# Minibinder design against a DUF6916 domain-containing protein

A phenylalanine sits on a β-strand of the target, a DUF6916 domain-containing protein, where two helices of the starting minibinder meet it. Around it lie further strands and loops bearing leucines, prolines and charged side chains.

Target sequence: MSDRLSISDFMGHVDPLFRVIRETGETVELRLIEAKPLRLHNAPPAAGEREPFSLIFRGPFQVGLPQQIHSLKHEAFGELTLFLVPLGAEGDPEGTHYQAVFN

Starting binder, 82 residues: MRRRRLRRLLRDLYRLLVELLQHADDPRERRGIFRQIREVQRLMNQDDDEEAERFIKQFRDLIEFYQRIERRRRRRRRRRRR

Predicted starting complex, target first:
Amino acid sequence: MSDRLSISDFMGHVDPLFRVIRETGETVELRLIEAKPLRLHNAPPAAGEREPFSLIFRGPFQVGLPQQIHSLKHEAFGELTLFLVPLGAEGDPEGTHYQAVFN
Amino acid sequence: MRRRRLRRLLRDLYRLLVELLQHADDPRERRGIFRQIREVQRLMNQDDDEEAERFIKQFRDLIEFYQRIERRRRRRRRRRRR
């Protein structure tokens, strides 16, 4: 299996555009707008351990993605499968937000 | 046995997500984690093991991370007198 991604892979100089491949064959563009580490109380990672992190994507208002596992493609990362949670617009006039928790 | 293991993994994921929620301060993040907790609860309360297995597969590394954390916590507790 390929090397696992870390938060630094997402925070680097990486193209923020991801494409969701819907079951219909239609693609929906998502833009990664935030990657943020998640913390557990008094649980620092051991050397070499990857911490969990949260990804926030922005997608178009016209196409709402359901809360489920989605297939995504990215130019650098290739294929990903992520469970996306729709969050709504969150006051963002440019699109609707989705969260994934990744590790 | 497979079903028992699946239920243990769901329970561990549930516990992890609850801990993450307790320490999240961003309202957007909190809503996302809360909805994920509800999804795990739904999967725990239904009989479709295939759906639950597909879901758990997405979170295997996260669950293993939590299990390692819990083992370290148990060792620290045993070394203390409480």

All structures and outcomes here are computational predictions that no experiment has tested. Each variant is built on, and compared with, the template, meaning the best design so far. Substitutions are always in the binder.

## The helices over the target's loop and strands

D61F/L62K changes two neighbours on helix 3: D61 forms a salt bridge with target R50, and L62 rests against target P52 and N103. The pair is predicted to be strongly deleterious, and no reliable binding pose emerges. Burying a lysine in place of leucine may be costly, though the two effects are not separated.

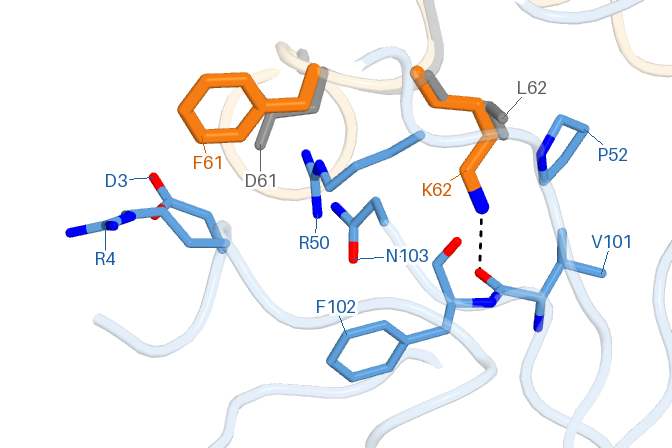
D61F/L62K near target R50, P52 and N103, with old side chains gray, new ones orange and target residues blue. Dashes in these pictures mark polar contacts in a single prediction; the text follows the consensus of the predictions, so the two can differ.

In L16S/F55M, the outgoing leucine touches target L40 and the phenylalanine touches target F83. A deleterious effect is predicted. The binder shifts, with S16 hydrogen bonding to target N103 and M55 lying against target I69 and F83. Binder L20 also leaves target L40, so the new polar bonds may not repay the lost nonpolar packing.

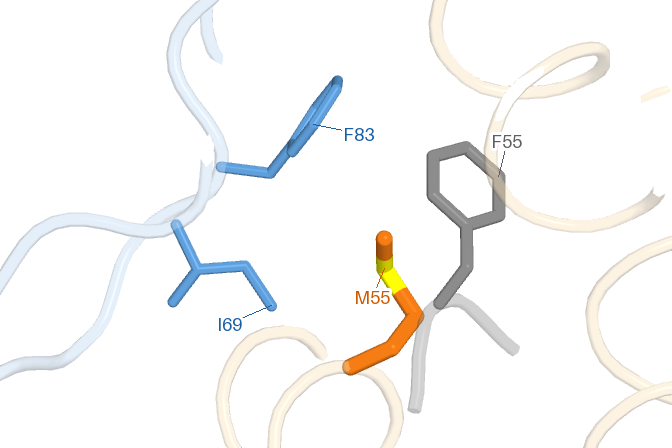
F55M beside target I69 and F83.

L16N/E19K replaces two helix 1 residues that lean on target L40. It is predicted to be deleterious. The pose moves, N16 only grazes target N103, and K19 hardly reaches target L40. Both variants with a polar residue at 16 shift, suggesting that leucine helps seat the helix.

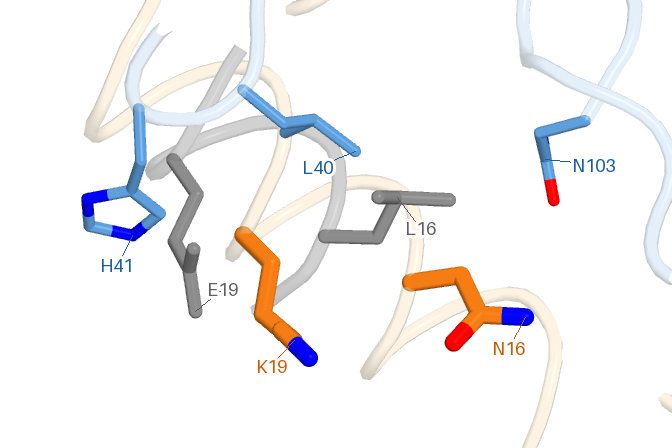
L16N/E19K with target L40, H41 and N103.

E19D/F55K shortens the glutamate beside target L40 and puts a charge where a ring meets target F83. The prediction is strongly deleterious, with no dependable pose. Lysine is plausibly a poor partner for this nonpolar surface, although D19 may contribute.

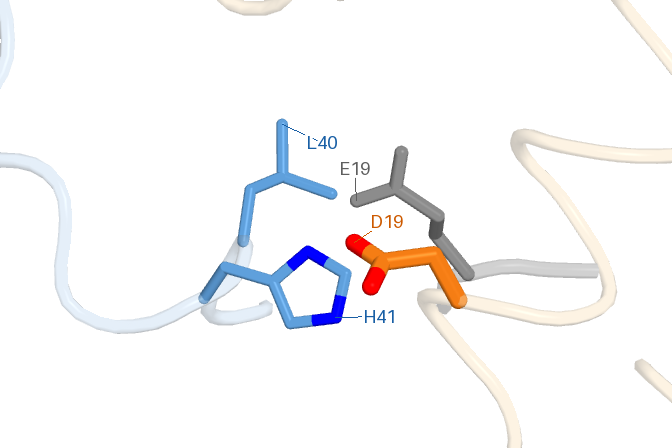
E19D near target L40 and H41.

## Helix 2 and the strand surface

R28Y/I33K alters R28, which pairs with target E34 and touches target L87 and E90, and I33, whose backbone hydrogen bonds to target Q99. This variant is predicted to be strongly deleterious. Its placement is uncertain, so the lost salt bridge and the added charge at 33 both remain possible causes.

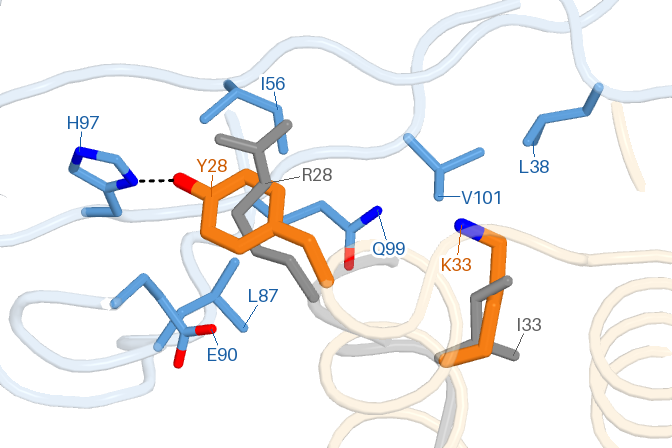
R28Y/I33K among target L38, L87, E90 and Q99.

I33V/E39S trims that same isoleucine and the glutamate lying against target F83. The change is predicted to be neutral and is not kept. V33 retains the backbone bond to target Q99, and S39 hydrogen bonds to target Q67, perhaps offsetting the lost packing.

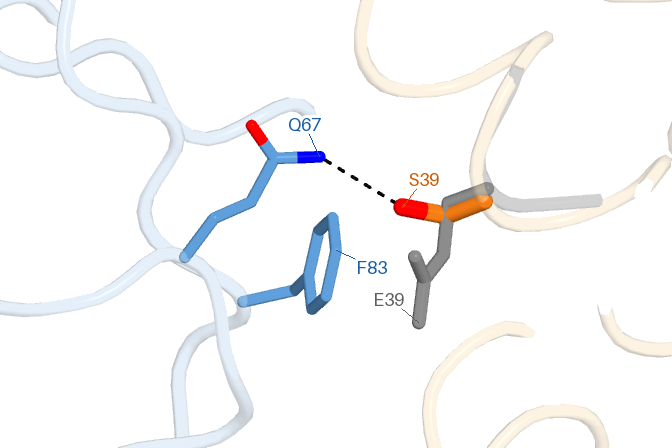
E39S with target Q67 and F83.

Both residues replaced in E39I/F59L contact target F83. Together the substitutions are predicted to be strongly deleterious. No trustworthy pose results, and the contacts do not explain why two nonpolar side chains fare so poorly here.

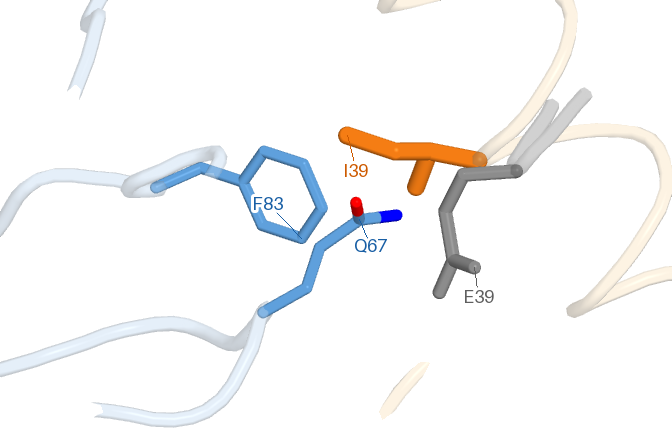
E39I near target Q67 and F83, with the variant laid onto the template's pose.

L20A/Q36G cuts back L20, which covers target L38 and L40, and Q36, which meets target F83 and V101. A strongly deleterious result is predicted, without a settled pose. Packing is probably lost on both patches, and glycine may also loosen helix 2.

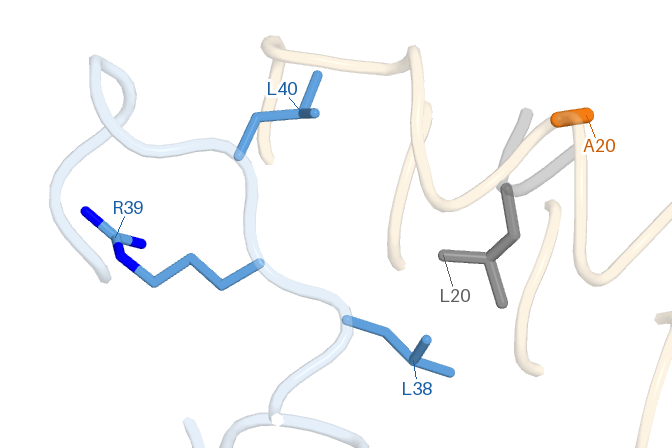
L20A beside target L38, R39 and L40.

R31N/F55I removes a salt bridge to target E90 and swaps the ring against target F83 for a branched chain. It is predicted to be neutral, so the template stays. N31 touches target L87, while I55 spans target I69 and F83. The salt bridge seems dispensable, and an aliphatic side chain appears sufficient at 55.

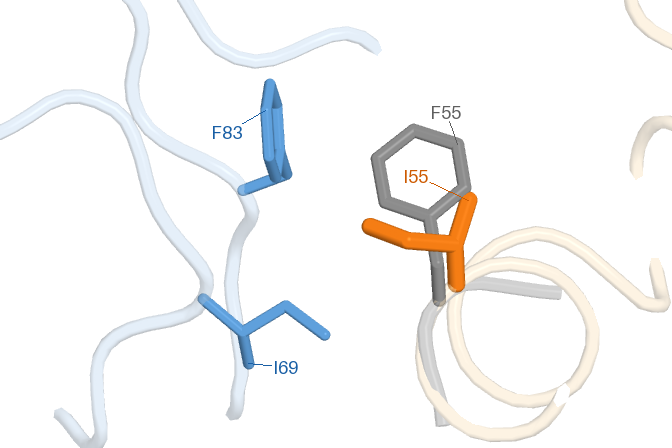
F55I against target I69 and F83.

## Along the target's long loop

F65Y/Y66L involves F65, nestled among target L40, E49 and P52, and Y66, which has no steady target contact. The variant is predicted to be strongly deleterious. Y65 lies along target E49 through P52, leaving target L40 to L66. The added hydroxyl may draw the ring from its nonpolar seat, though losing Y66 could also matter.

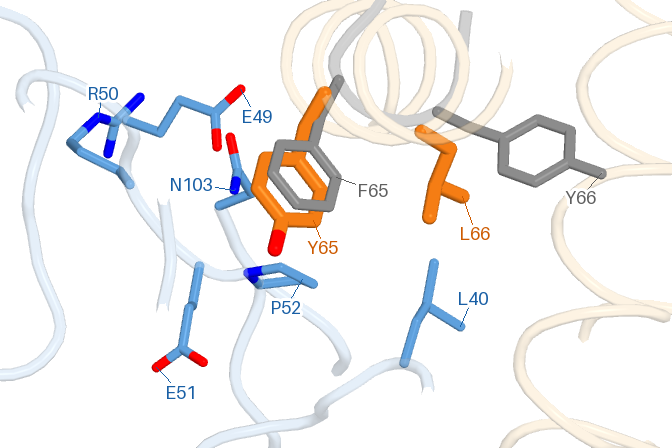
F65Y/Y66L with target L40, E49, R50, E51 and P52.

H23S/D61G shrinks the histidine resting on target H41 and removes the aspartate paired with target R50. This is predicted to be beneficial, and both substitutions enter the template. S23 forms hydrogen bonds with target H41 involving the backbone of each, while G61 only brushes target R4 and N103. Binder L62 gains target V101, and binder L16 leaves target L40. A small hydroxyl side chain may let helix 1 fit the loop more closely, but neither substitution is tested alone.

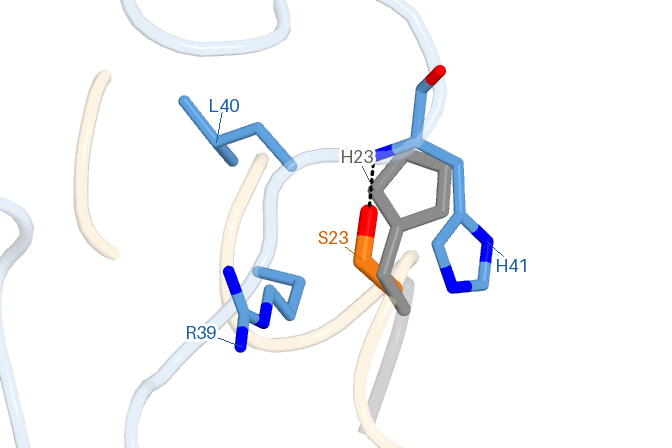
H23S beside target R39, L40 and H41.

## The start of helix 2 and the middle of helix 3

In the new template, R28 pairs with target E34, hydrogen bonds to target H97 and touches target I56, L87 and E90, while F59 meets target F83. Replacing them, R28W/F59Y is predicted to be neutral and is not adopted. W28 lies on target L87 and E90, and Y59 on target V101. Aromatic packing may compensate for the arginine's polar bonds, or those bonds may add little.

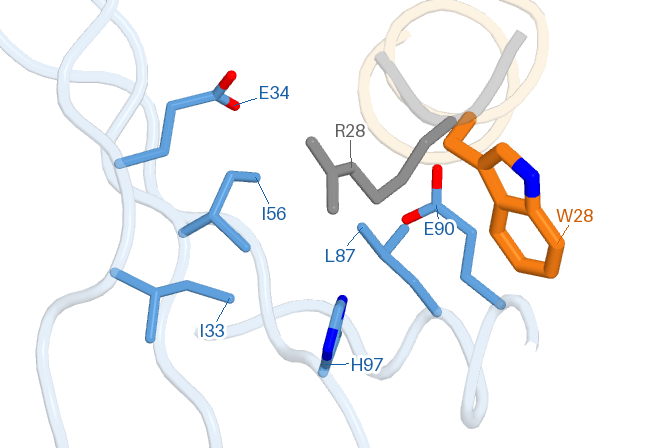
R28W near target E34, L87, E90 and H97.

R28A/I33M truncates that arginine and replaces the isoleucine whose backbone bonds to target Q99. The prediction is again neutral, leaving the template unchanged. A28 scarcely reaches the target, whereas M33 contacts target L38 and V101. R28 therefore looks replaceable, although methionine's packing could mask a loss.

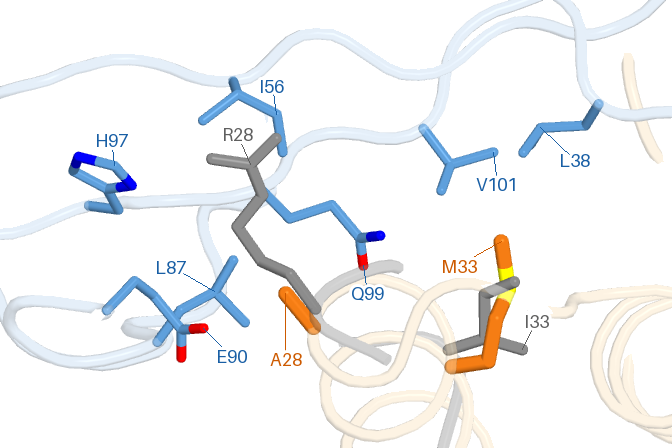
R28A/I33M among target L38, L87, E90 and V101.

I33E/R54P places an acid at the position bonded to target Q99, and a proline where arginine skims target I69. It is predicted to be strongly deleterious, and no clear pose forms. Proline probably disrupts helix 3, and a charge at 33 may sit badly near target L38.

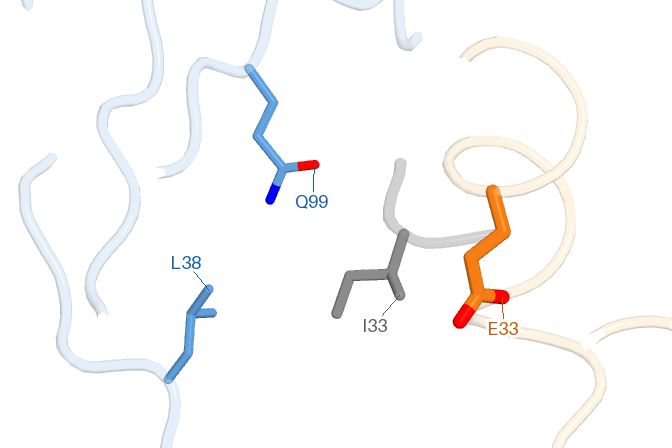
I33E with target L38 and Q99.

E29L/Q58V replaces E29, which pairs with target K36 and touches target L38, and Q58, which hydrogen bonds to target T81 and touches target L82. A beneficial effect is predicted, and both substitutions are carried forward. L29 rests on target L38 and V58 on target I69, while binder I33 loses its bond to target Q99. Covering these nonpolar side chains is plausibly worth more than polar bonds that compete with water, though each substitution's share is unknown.

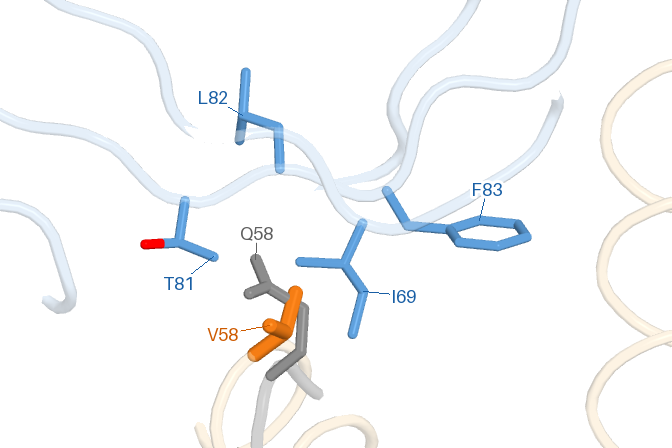
Q58V among target I69, T81, L82 and F83.

## The nonpolar centre

E39Y/F59N changes two residues that flank target F83. The variant is predicted to be neutral and is set aside. Y39 keeps that contact, while N59 only grazes target V101. A ring at 59 seems unnecessary, at least with tyrosine at 39.

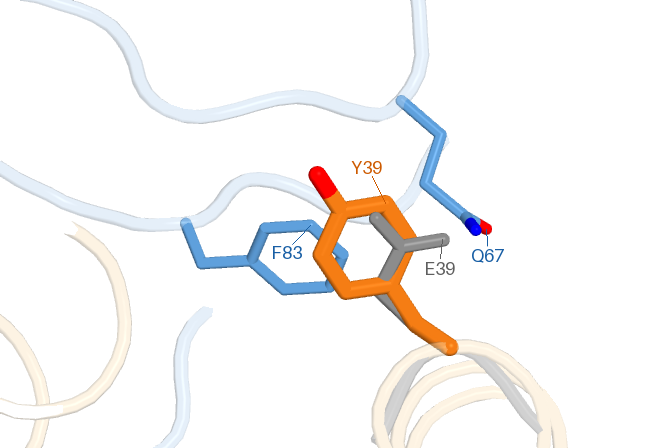
E39Y beside target Q67 and F83.

L20F/F59Y enlarges the leucine on target L38 and L40 and adds a hydroxyl to the ring on target F83. With a neutral prediction, the template stands. Those contacts persist, and F20 adds target P52 while Y59 adds target V101. There appears to be room for extra bulk but little reward for it.

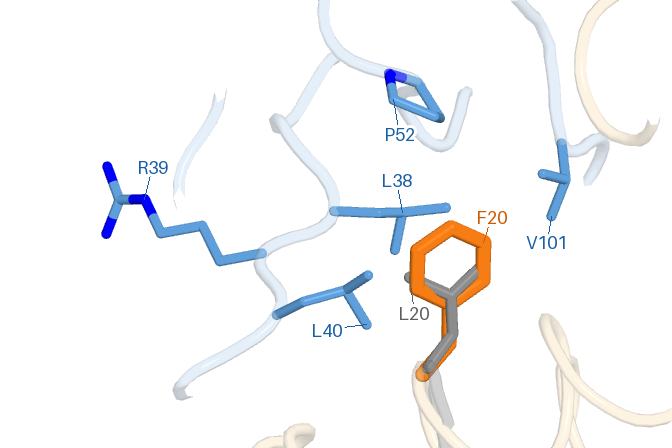
L20F with target L38, L40 and P52.

L20V/L62T shortens two leucines: L20 on target L38 and L40, and L62 on target P52, V101, F102 and N103. The pair is predicted to be strongly deleterious. V20 trades target L40 for P52, and T62 touches only target L82 and F102. Binder S23 also loses its bond to the backbone of target H41. These β-branched residues probably lack leucine's reach and suit a helix less well.

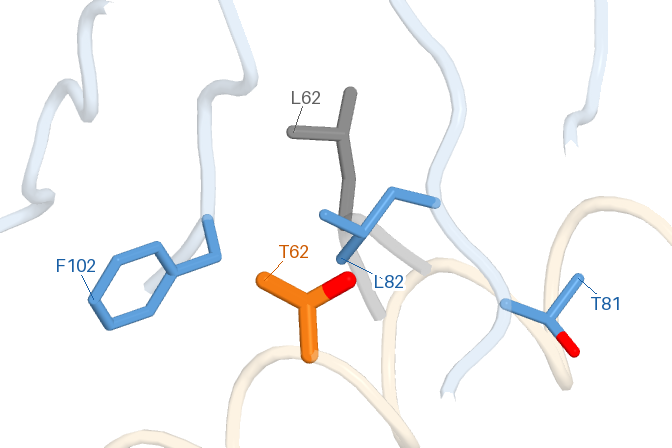
L62T near target T81, L82 and F102, with the template laid onto the variant's pose.

## The whole interface

The best design is H23S/E29L/Q58V/D61G. Relative to the start, this combination is predicted to be strongly beneficial, and its interface is modelled with confidence.

Final sequence: MRRRRLRRLLRDLYRLLVELLQSADDPRLRRGIFRQIREVQRLMNQDDDEEAERFIKVFRGLIEFYQRIERRRRRRRRRRRR

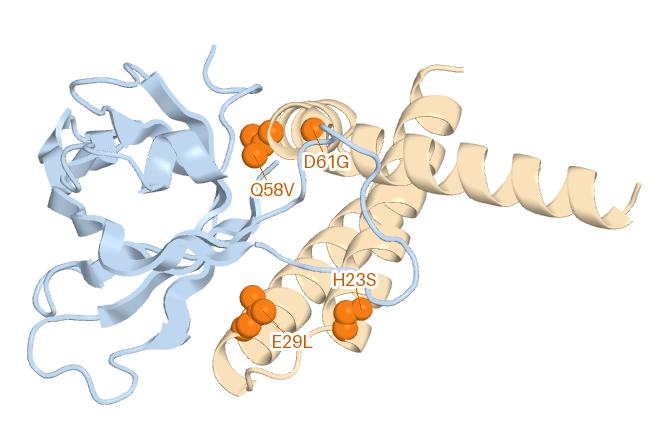
The final complex, with the target pale blue, the binder pale orange and side chains that differ from the start as orange spheres.

The predictions favor a broad nonpolar face. Binder position 20 suits leucine or phenylalanine over target L38 and L40, L62 fits against target P52 and V101, and F65 spans target L40 and P52. Target F83 is surrounded by binder positions 36, 39, 55 and 59, with a hydrophobic residue preferred at 55. The gains come in pairs: serine at 23 against target H41 together with glycine at 61, and aliphatic residues at 29 and 58 against target L38 and I69.

The salt bridges from binder positions 28 and 31 appear optional, and 39 and 59 accept several side chains, though not isoleucine and leucine together. Because every variant is a double substitution, the cautions are inferences. The predictions favor avoiding charges at 33, 55 and 62, polar residues at 16, short side chains at 20, 36 and 62, the F65Y/Y66L pair, and proline within helix 3.